# Reading an antibody interface with a bacterial toxin, swap by swap

An arginine on a loop of the target, a bacterial toxin, is the most distinctive residue of this site. The starting antibody Fv meets it with two tyrosines, a leucine and a glutamate, pairing its charge while packing against its long side chain.

Target: MKAVAFSPAAEADLGEIWDYSADKWGPDQADDYIDAIRDACDALAQGTRHGRPSEVLPDFQKYLCGSHVIYFLDYPDHLDVIRVLHQRQDVERHL

Starting Fv: VH: EVQLVQSGAEVKKPGSSVKVSCKASGYTTNKAYVSWVRQAPGQGLEWMGEIIVIYGTAYYAQKFQGRVTITADESTSTAYMELSSLRSEDTAVYYCARLENYKVKTYYWGQGTLVTVSS VL: NFMLTQPHSVSESPGKTVTISCTRSSGKIVFHDVQWYQQRPGSAPTTVIYRGDERPSGVPDRFSGSIDSSSNSASLTISGLKTEDEADYYCQSDDDEEFIQVFGGGTKLTVL

That arginine is R88. Binder residues always carry VH or VL, and residues without a chain label belong to the target. Numbering is sequential along each chain and follows no antibody scheme. Every structure and change in binding here is predicted, not measured. Each step makes one swap in the parent sequence, the best design up to that point.

## 1. VH Y107W

With VH Y107W, the binder is predicted to bind more strongly than the parent sequence. In CDR-H3, the tyrosine only grazes target R88, whereas the tryptophan packs against it. Aromatic faces suit arginine's flat, charged end, so the broader ring probably covers it better. Elsewhere, VL S69 gains a hydrogen bond to Q29 and VH Y55 stops packing against V91. The swap is carried forward.

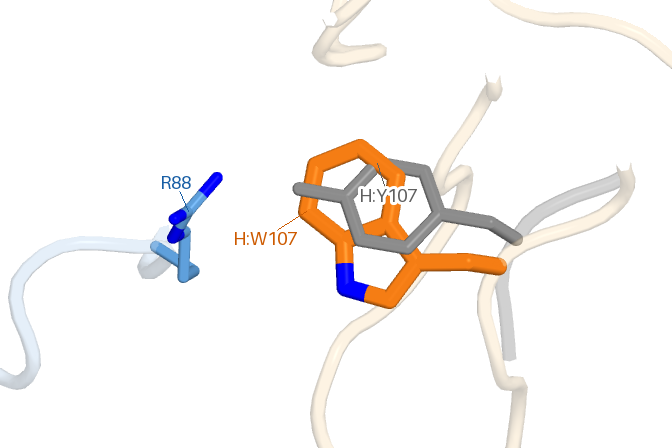
VH Y107W beside target R88, with the old side chain gray, the new one orange and the target blue. The close-ups each come from a single predicted structure, whose polar contacts are dashed; only those that persist from model to model count as bonds in the text.

## 2. VL E54Q

Our model suggests that VL E54Q greatly hinders recognition of the target. This CDR-L2 glutamate forms a salt bridge with target K24, which the glutamine hardly reaches. The pose shifts, and VH T57 and VH Y55 lose contacts. Glutamine is similar in size but neutral, so the missing charge is the likely cause.

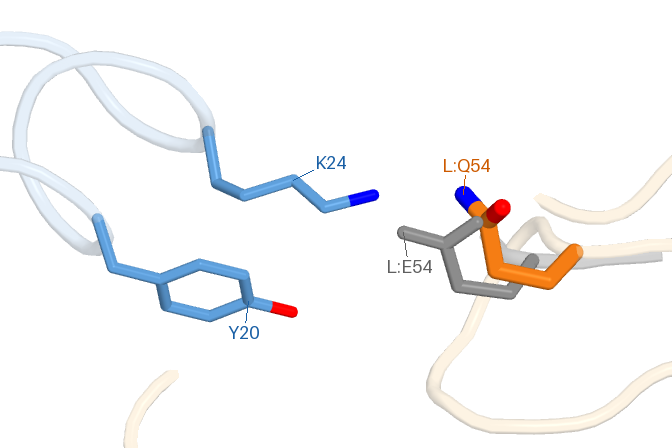
VL E54Q with target Y20 and K24.

## 3. VH T57R

The binder with VH T57R should bind the target far less avidly than the parent sequence. In CDR-H2, threonine rests against target E55. Arginine keeps that contact and adds a salt bridge, while VL F99 loses its packing against R52. These contacts do not readily explain so large a drop, a reminder that a new salt bridge guarantees nothing.

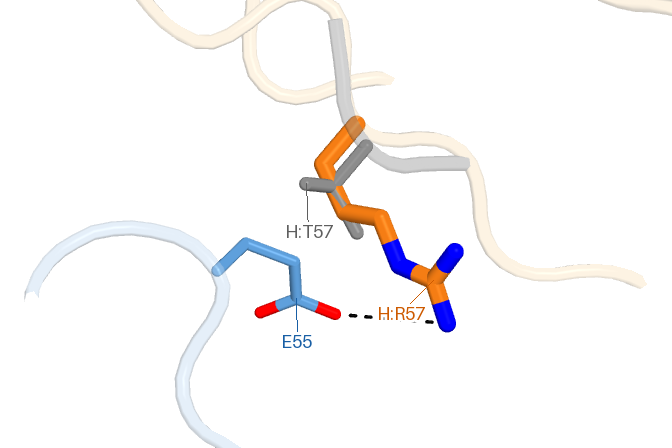
VH T57R with target E55.

## 4. VL P56A

With VL P56A, the binder is predicted to bind about as strongly as the parent sequence. Neither residue makes a lasting target contact from this CDR-L2 position, which fits the result despite some reshuffling around VH Y33 and VH Y55. Like losses, ties leave the parent sequence unchanged.

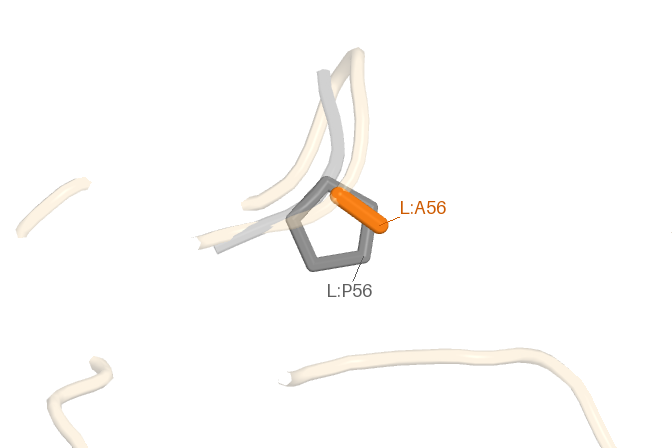
VL P56A, with no target residue near enough to draw.

## 5. VL D96L

Our model suggests that VL D96L severely hinders recognition. The CDR-L3 aspartate only brushes target L64, yet with leucine the binder can no longer be placed reliably. So faint a contact cannot explain this. The loop may need a polar residue here to keep its shape or face the solvent.

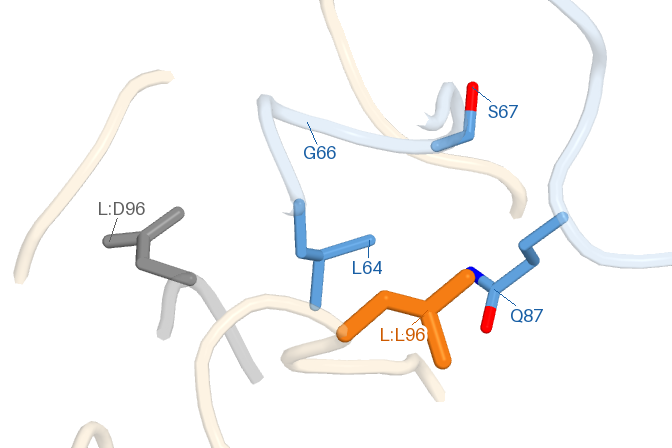
VL D96L laid onto the earlier design's pose, with target L64, G66, S67 and Q87.

## 6. VL F31R

The binder with VL F31R is expected to bind far less avidly than the parent sequence. This CDR-L1 phenylalanine lies against the target's helical residues D32, Y33 and A36, while backbone hydrogen bonds tie it to S67. The arginine variant has no dependable pose, so its contacts are unknown. A flexible, charged chain is plausibly a poor substitute for a nonpolar ring here.

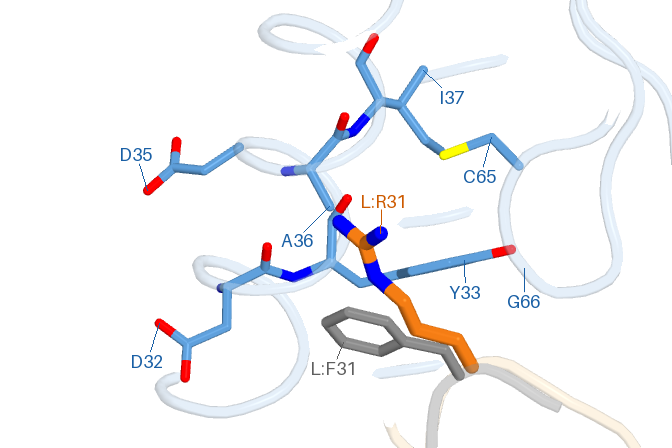
VL F31R laid onto the earlier design's pose, with target residues including D32, Y33 and A36.

## 7. VL D95G

With VL D95G, the binder is predicted to bind more strongly than the parent sequence. Both residues merely skim target L64 and G66 from CDR-L3, so direct contacts offer no explanation. Farther off, VH K31 no longer sits close to the like-charged R93, and VH Y55 trades a hydrogen bond to the E92 backbone for packing against E55. Glycine may relax the loop or ease the crowding of its acidic residues. The swap is kept.

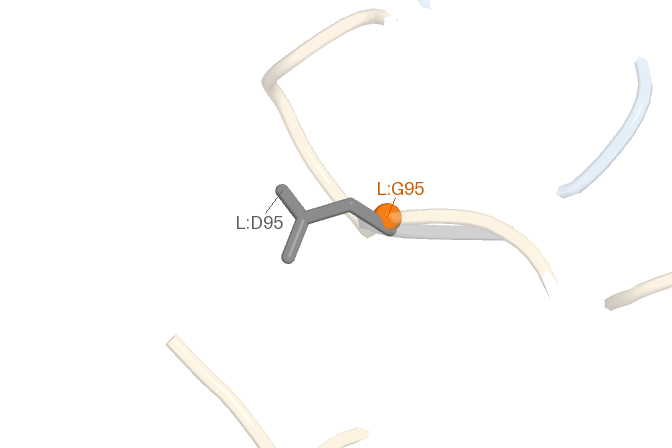
VL D95G, with no target residue close enough to show.

## 8. VL G52K

Our model suggests that VL G52K hinders recognition. The CDR-L2 glycine scarcely meets target W25, and lysine packs against it. However, neighbouring VL R51 loses its packing against Y20 and its backbone hydrogen bond to K24. The new contact seems to cost more next door than it brings.

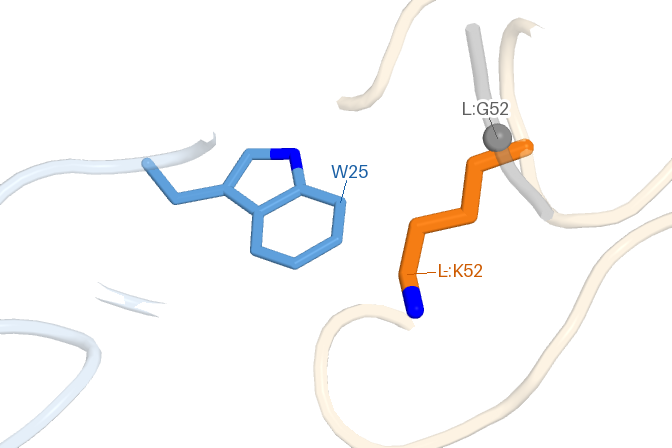
VL G52K with target W25.

## 9. VH T57N

The binder with VH T57N should bind about as avidly as the parent sequence. Here the threonine both packs against target E55 and hydrogen-bonds to it. Asparagine keeps only the packing, and VH Y55 comes away from E55. Read alongside step 3, this suggests that the position accepts a compact polar residue more readily than a long, charged one.

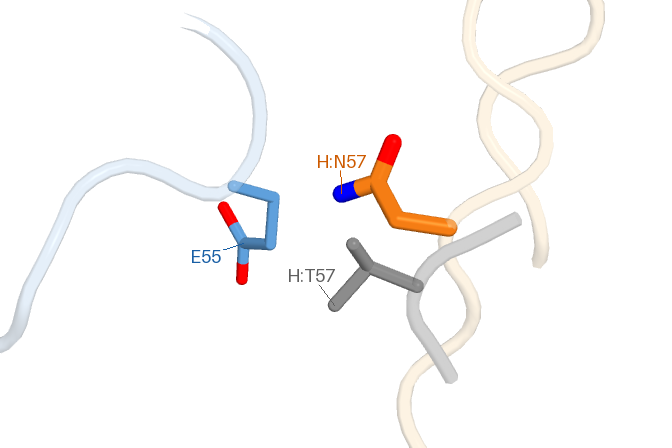
VH T57N with target E55.

## 10. VL Q101Y

With VL Q101Y, the binder is predicted to bind far more weakly than the parent sequence. The CDR-L3 glutamine makes only glancing contact with target R88, whereas tyrosine packs against it and adds a hydrogen bond. VH Y55 gains contact with E92, but VL F31 loses a backbone hydrogen bond to S67. Extra bulk near R88 may disturb the fit, though the contacts alone do not account for the size of the loss.

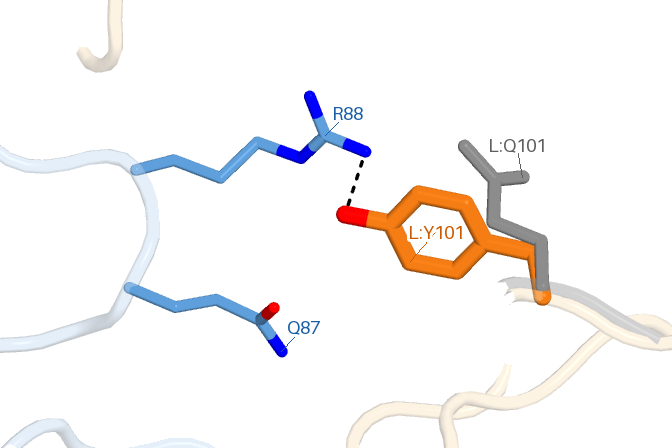
VL Q101Y with target Q87 and R88.

## 11. VL F31L

Our model suggests that VL F31L sharply hinders recognition. Leucine still meets target Y33 and keeps the backbone-to-backbone bond with S67, but it gives up D32, A36 and the other bond to S67. Being hydrophobic is apparently not enough, and the ring's reach and flat shape probably matter.

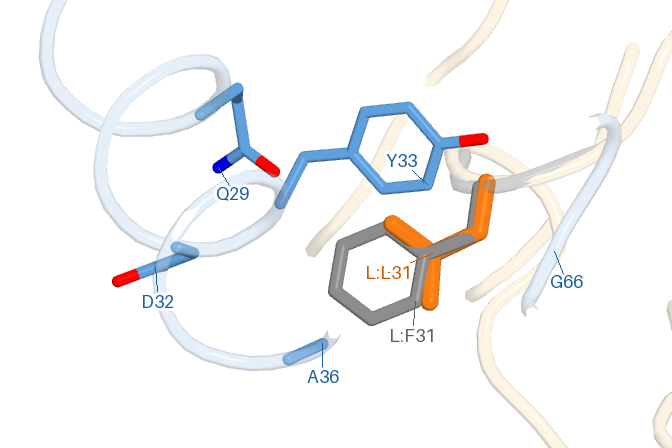
VL F31L with target Q29, D32, Y33, A36 and G66.

## 12. VH Y33E

The binder with VH Y33E is expected to bind much less avidly than the parent sequence. This CDR-H1 tyrosine lies against target R88 and hydrogen-bonds to the Q87 backbone. Glutamate replaces both contacts with a salt bridge to R88. The pose moves, separating VH W107 from R88 and VH Y55 from E55. Since VH E50 already offers the arginine a countercharge, another acid is probably worth less than the ring.

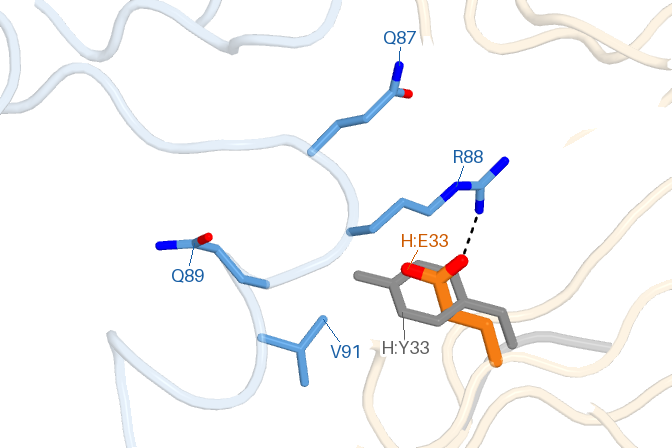
VH Y33E with target Q87, R88, Q89 and V91.

## 13. VL V30G

With VL V30G, predicted binding is about as strong as for the parent sequence. The CDR-L1 valine packs against target W25 and Q29. Glycine instead makes a backbone hydrogen bond to Q29, and VL F31 now leans on that residue too. These gains may offset the lost side chain.

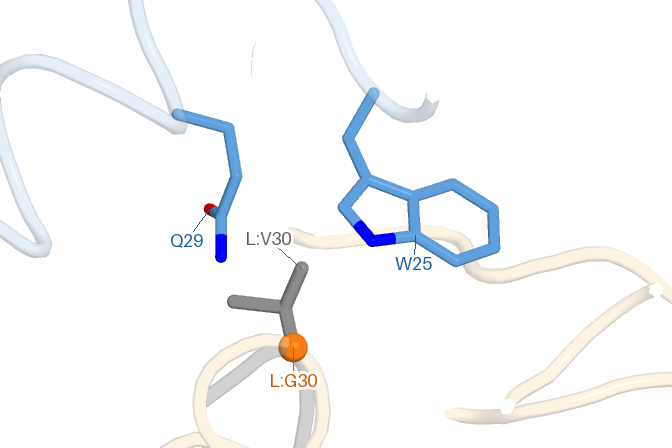
VL V30G with target W25 and Q29.

## 14. VL G52M

Our model suggests that VL G52M hinders recognition. Methionine turns glycine's faint contact with target W25 into packing, but VL R51 again loses its backbone hydrogen bond to K24, and VL S69 loses its bond to Q29. A charged and a neutral side chain both fare worse, which points to bulk or to a backbone shape that suits glycine.

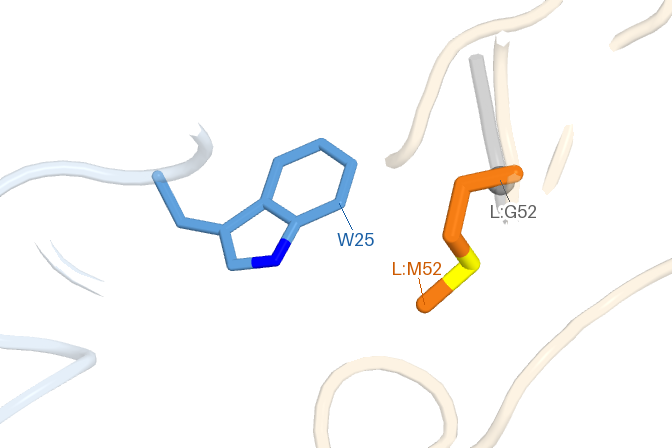
VL G52M with target W25.

## 15. VH K105M

The binder with VH K105M is expected to bind more avidly than the parent sequence. The CDR-H3 lysine has no stable target contact, while methionine lightly touches H86 and R88. VH Y55 also gains packing against E92. The new contacts are modest, so the benefit may come partly from removing a positive charge near R88. The swap joins the parent sequence.

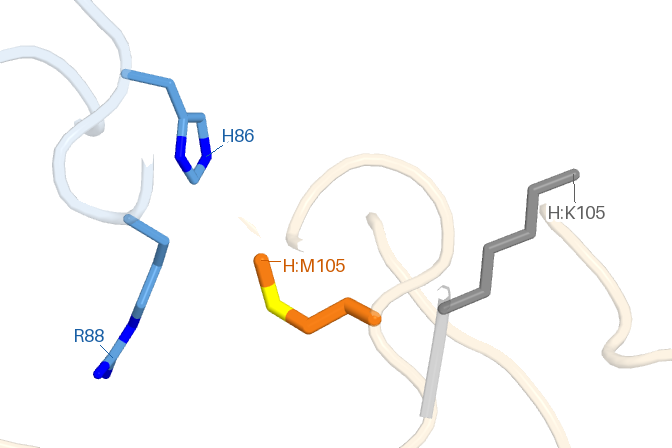
VH K105M with target H86 and R88.

## 16. VL F31S

With VL F31S, the binder is predicted to bind far more weakly than the parent sequence. Serine retains contact with target Y33 and the hydrogen bonds to S67, but loses D32 and A36. Other contacts rearrange: VL E98 gains a salt bridge with K62, for example, while VH Y33 and VH Y59 lose hydrogen bonds. As with leucine, poorer coverage of the helix is a likely cause.

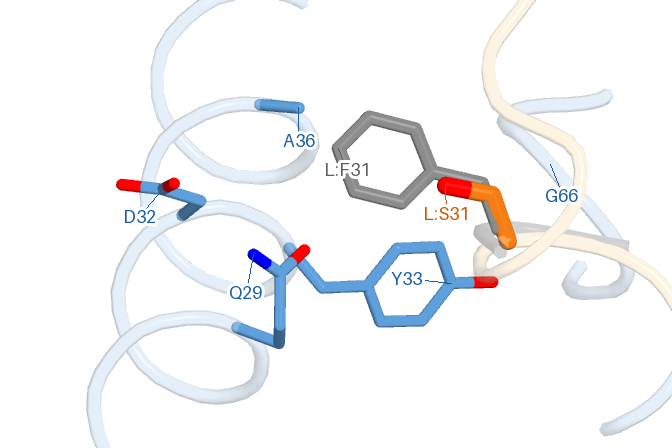
VL F31S with target Q29, D32, Y33, A36 and G66.

## 17. VL D96N

Our model suggests that VL D96N leaves recognition essentially unchanged. Aspartate skirts target L64, C65 and G66, and asparagine only L64. Next door, VL E97 trades a backbone hydrogen bond to R52 for packing against Y63. Given leucine's result in step 5, polarity or shape seems to matter more here than charge.

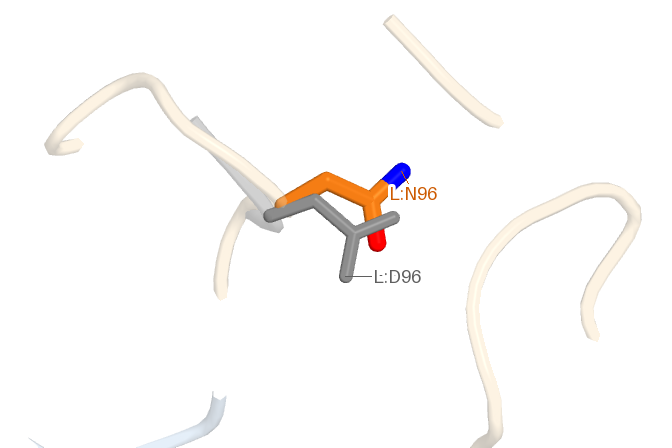
VL D96N, with no target residue within drawing distance.

## 18. VH K31D

The binder with VH K31D is expected to bind about as avidly as the parent sequence. The CDR-H1 lysine packs against target D90 and R93 and forms a salt bridge with D90. Aspartate still touches D90, now with like charges close together, while VH M105 settles against R88. The contacts do not clearly explain this tolerance, although water can screen charges at the edge of an interface.

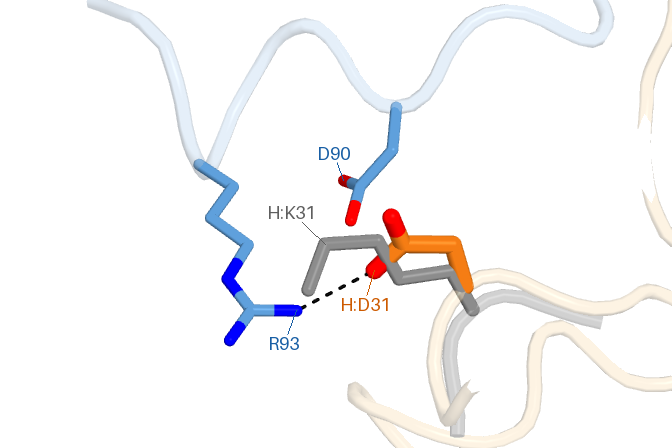
VH K31D with target D90 and R93.

## The best design and what this target wants

The best design of the series carries VH Y107W + VL D95G + VH K105M. Its predicted binding is far better than that of the start, and its interface is modelled with confidence.

Final Fv: VH: EVQLVQSGAEVKKPGSSVKVSCKASGYTTNKAYVSWVRQAPGQGLEWMGEIIVIYGTAYYAQKFQGRVTITADESTSTAYMELSSLRSEDTAVYYCARLENYKVMTWYWGQGTLVTVSS VL: NFMLTQPHSVSESPGKTVTISCTRSSGKIVFHDVQWYQQRPGSAPTTVIYRGDERPSGVPDRFSGSIDSSSNSASLTISGLKTEDEADYYCQSDGDEEFIQVFGGGTKLTVL

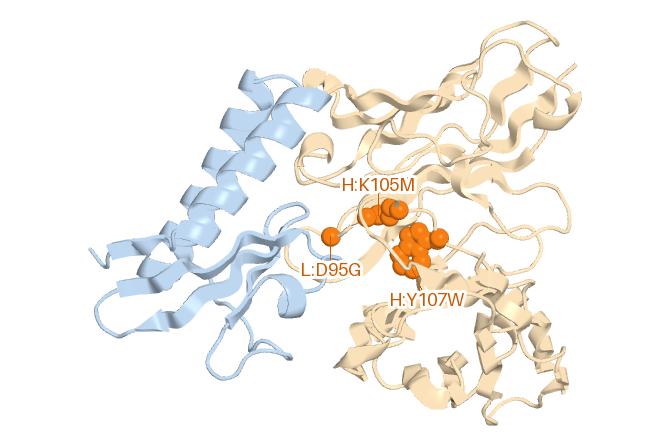
The whole final complex, with the target pale blue, the binder pale orange and the side chains that differ from the start as orange spheres.

Around target R88, the predictions favor aromatic and nonpolar side chains: tyrosine at VH 33, tryptophan at VH 107 and methionine over lysine at VH 105. VH L99 and VH Y102 add packing, and VH E50 and VL D94 supply salt bridges, though no swap tests those four.

Against the target's helices, they favor phenylalanine at VL 31 to span D32, Y33 and A36, and glutamate at VL 54 to pair with K24. In the supporting loops, they favor glycine at VL 52 and VL 95 and compact polar residues at VL 96 and VH 57. VL 30, VL 56 and VH 31 each tolerate the one swap tried.

The predictions argue against replacing the rings at VL 31 and VH 33, neutralizing VL 54, putting leucine at VL 96, or placing large side chains at VL 52, VL 101 and VH 57. Several of those swaps add a local contact while others are lost elsewhere, so judge each new contact together with what happens to the rest of the interface.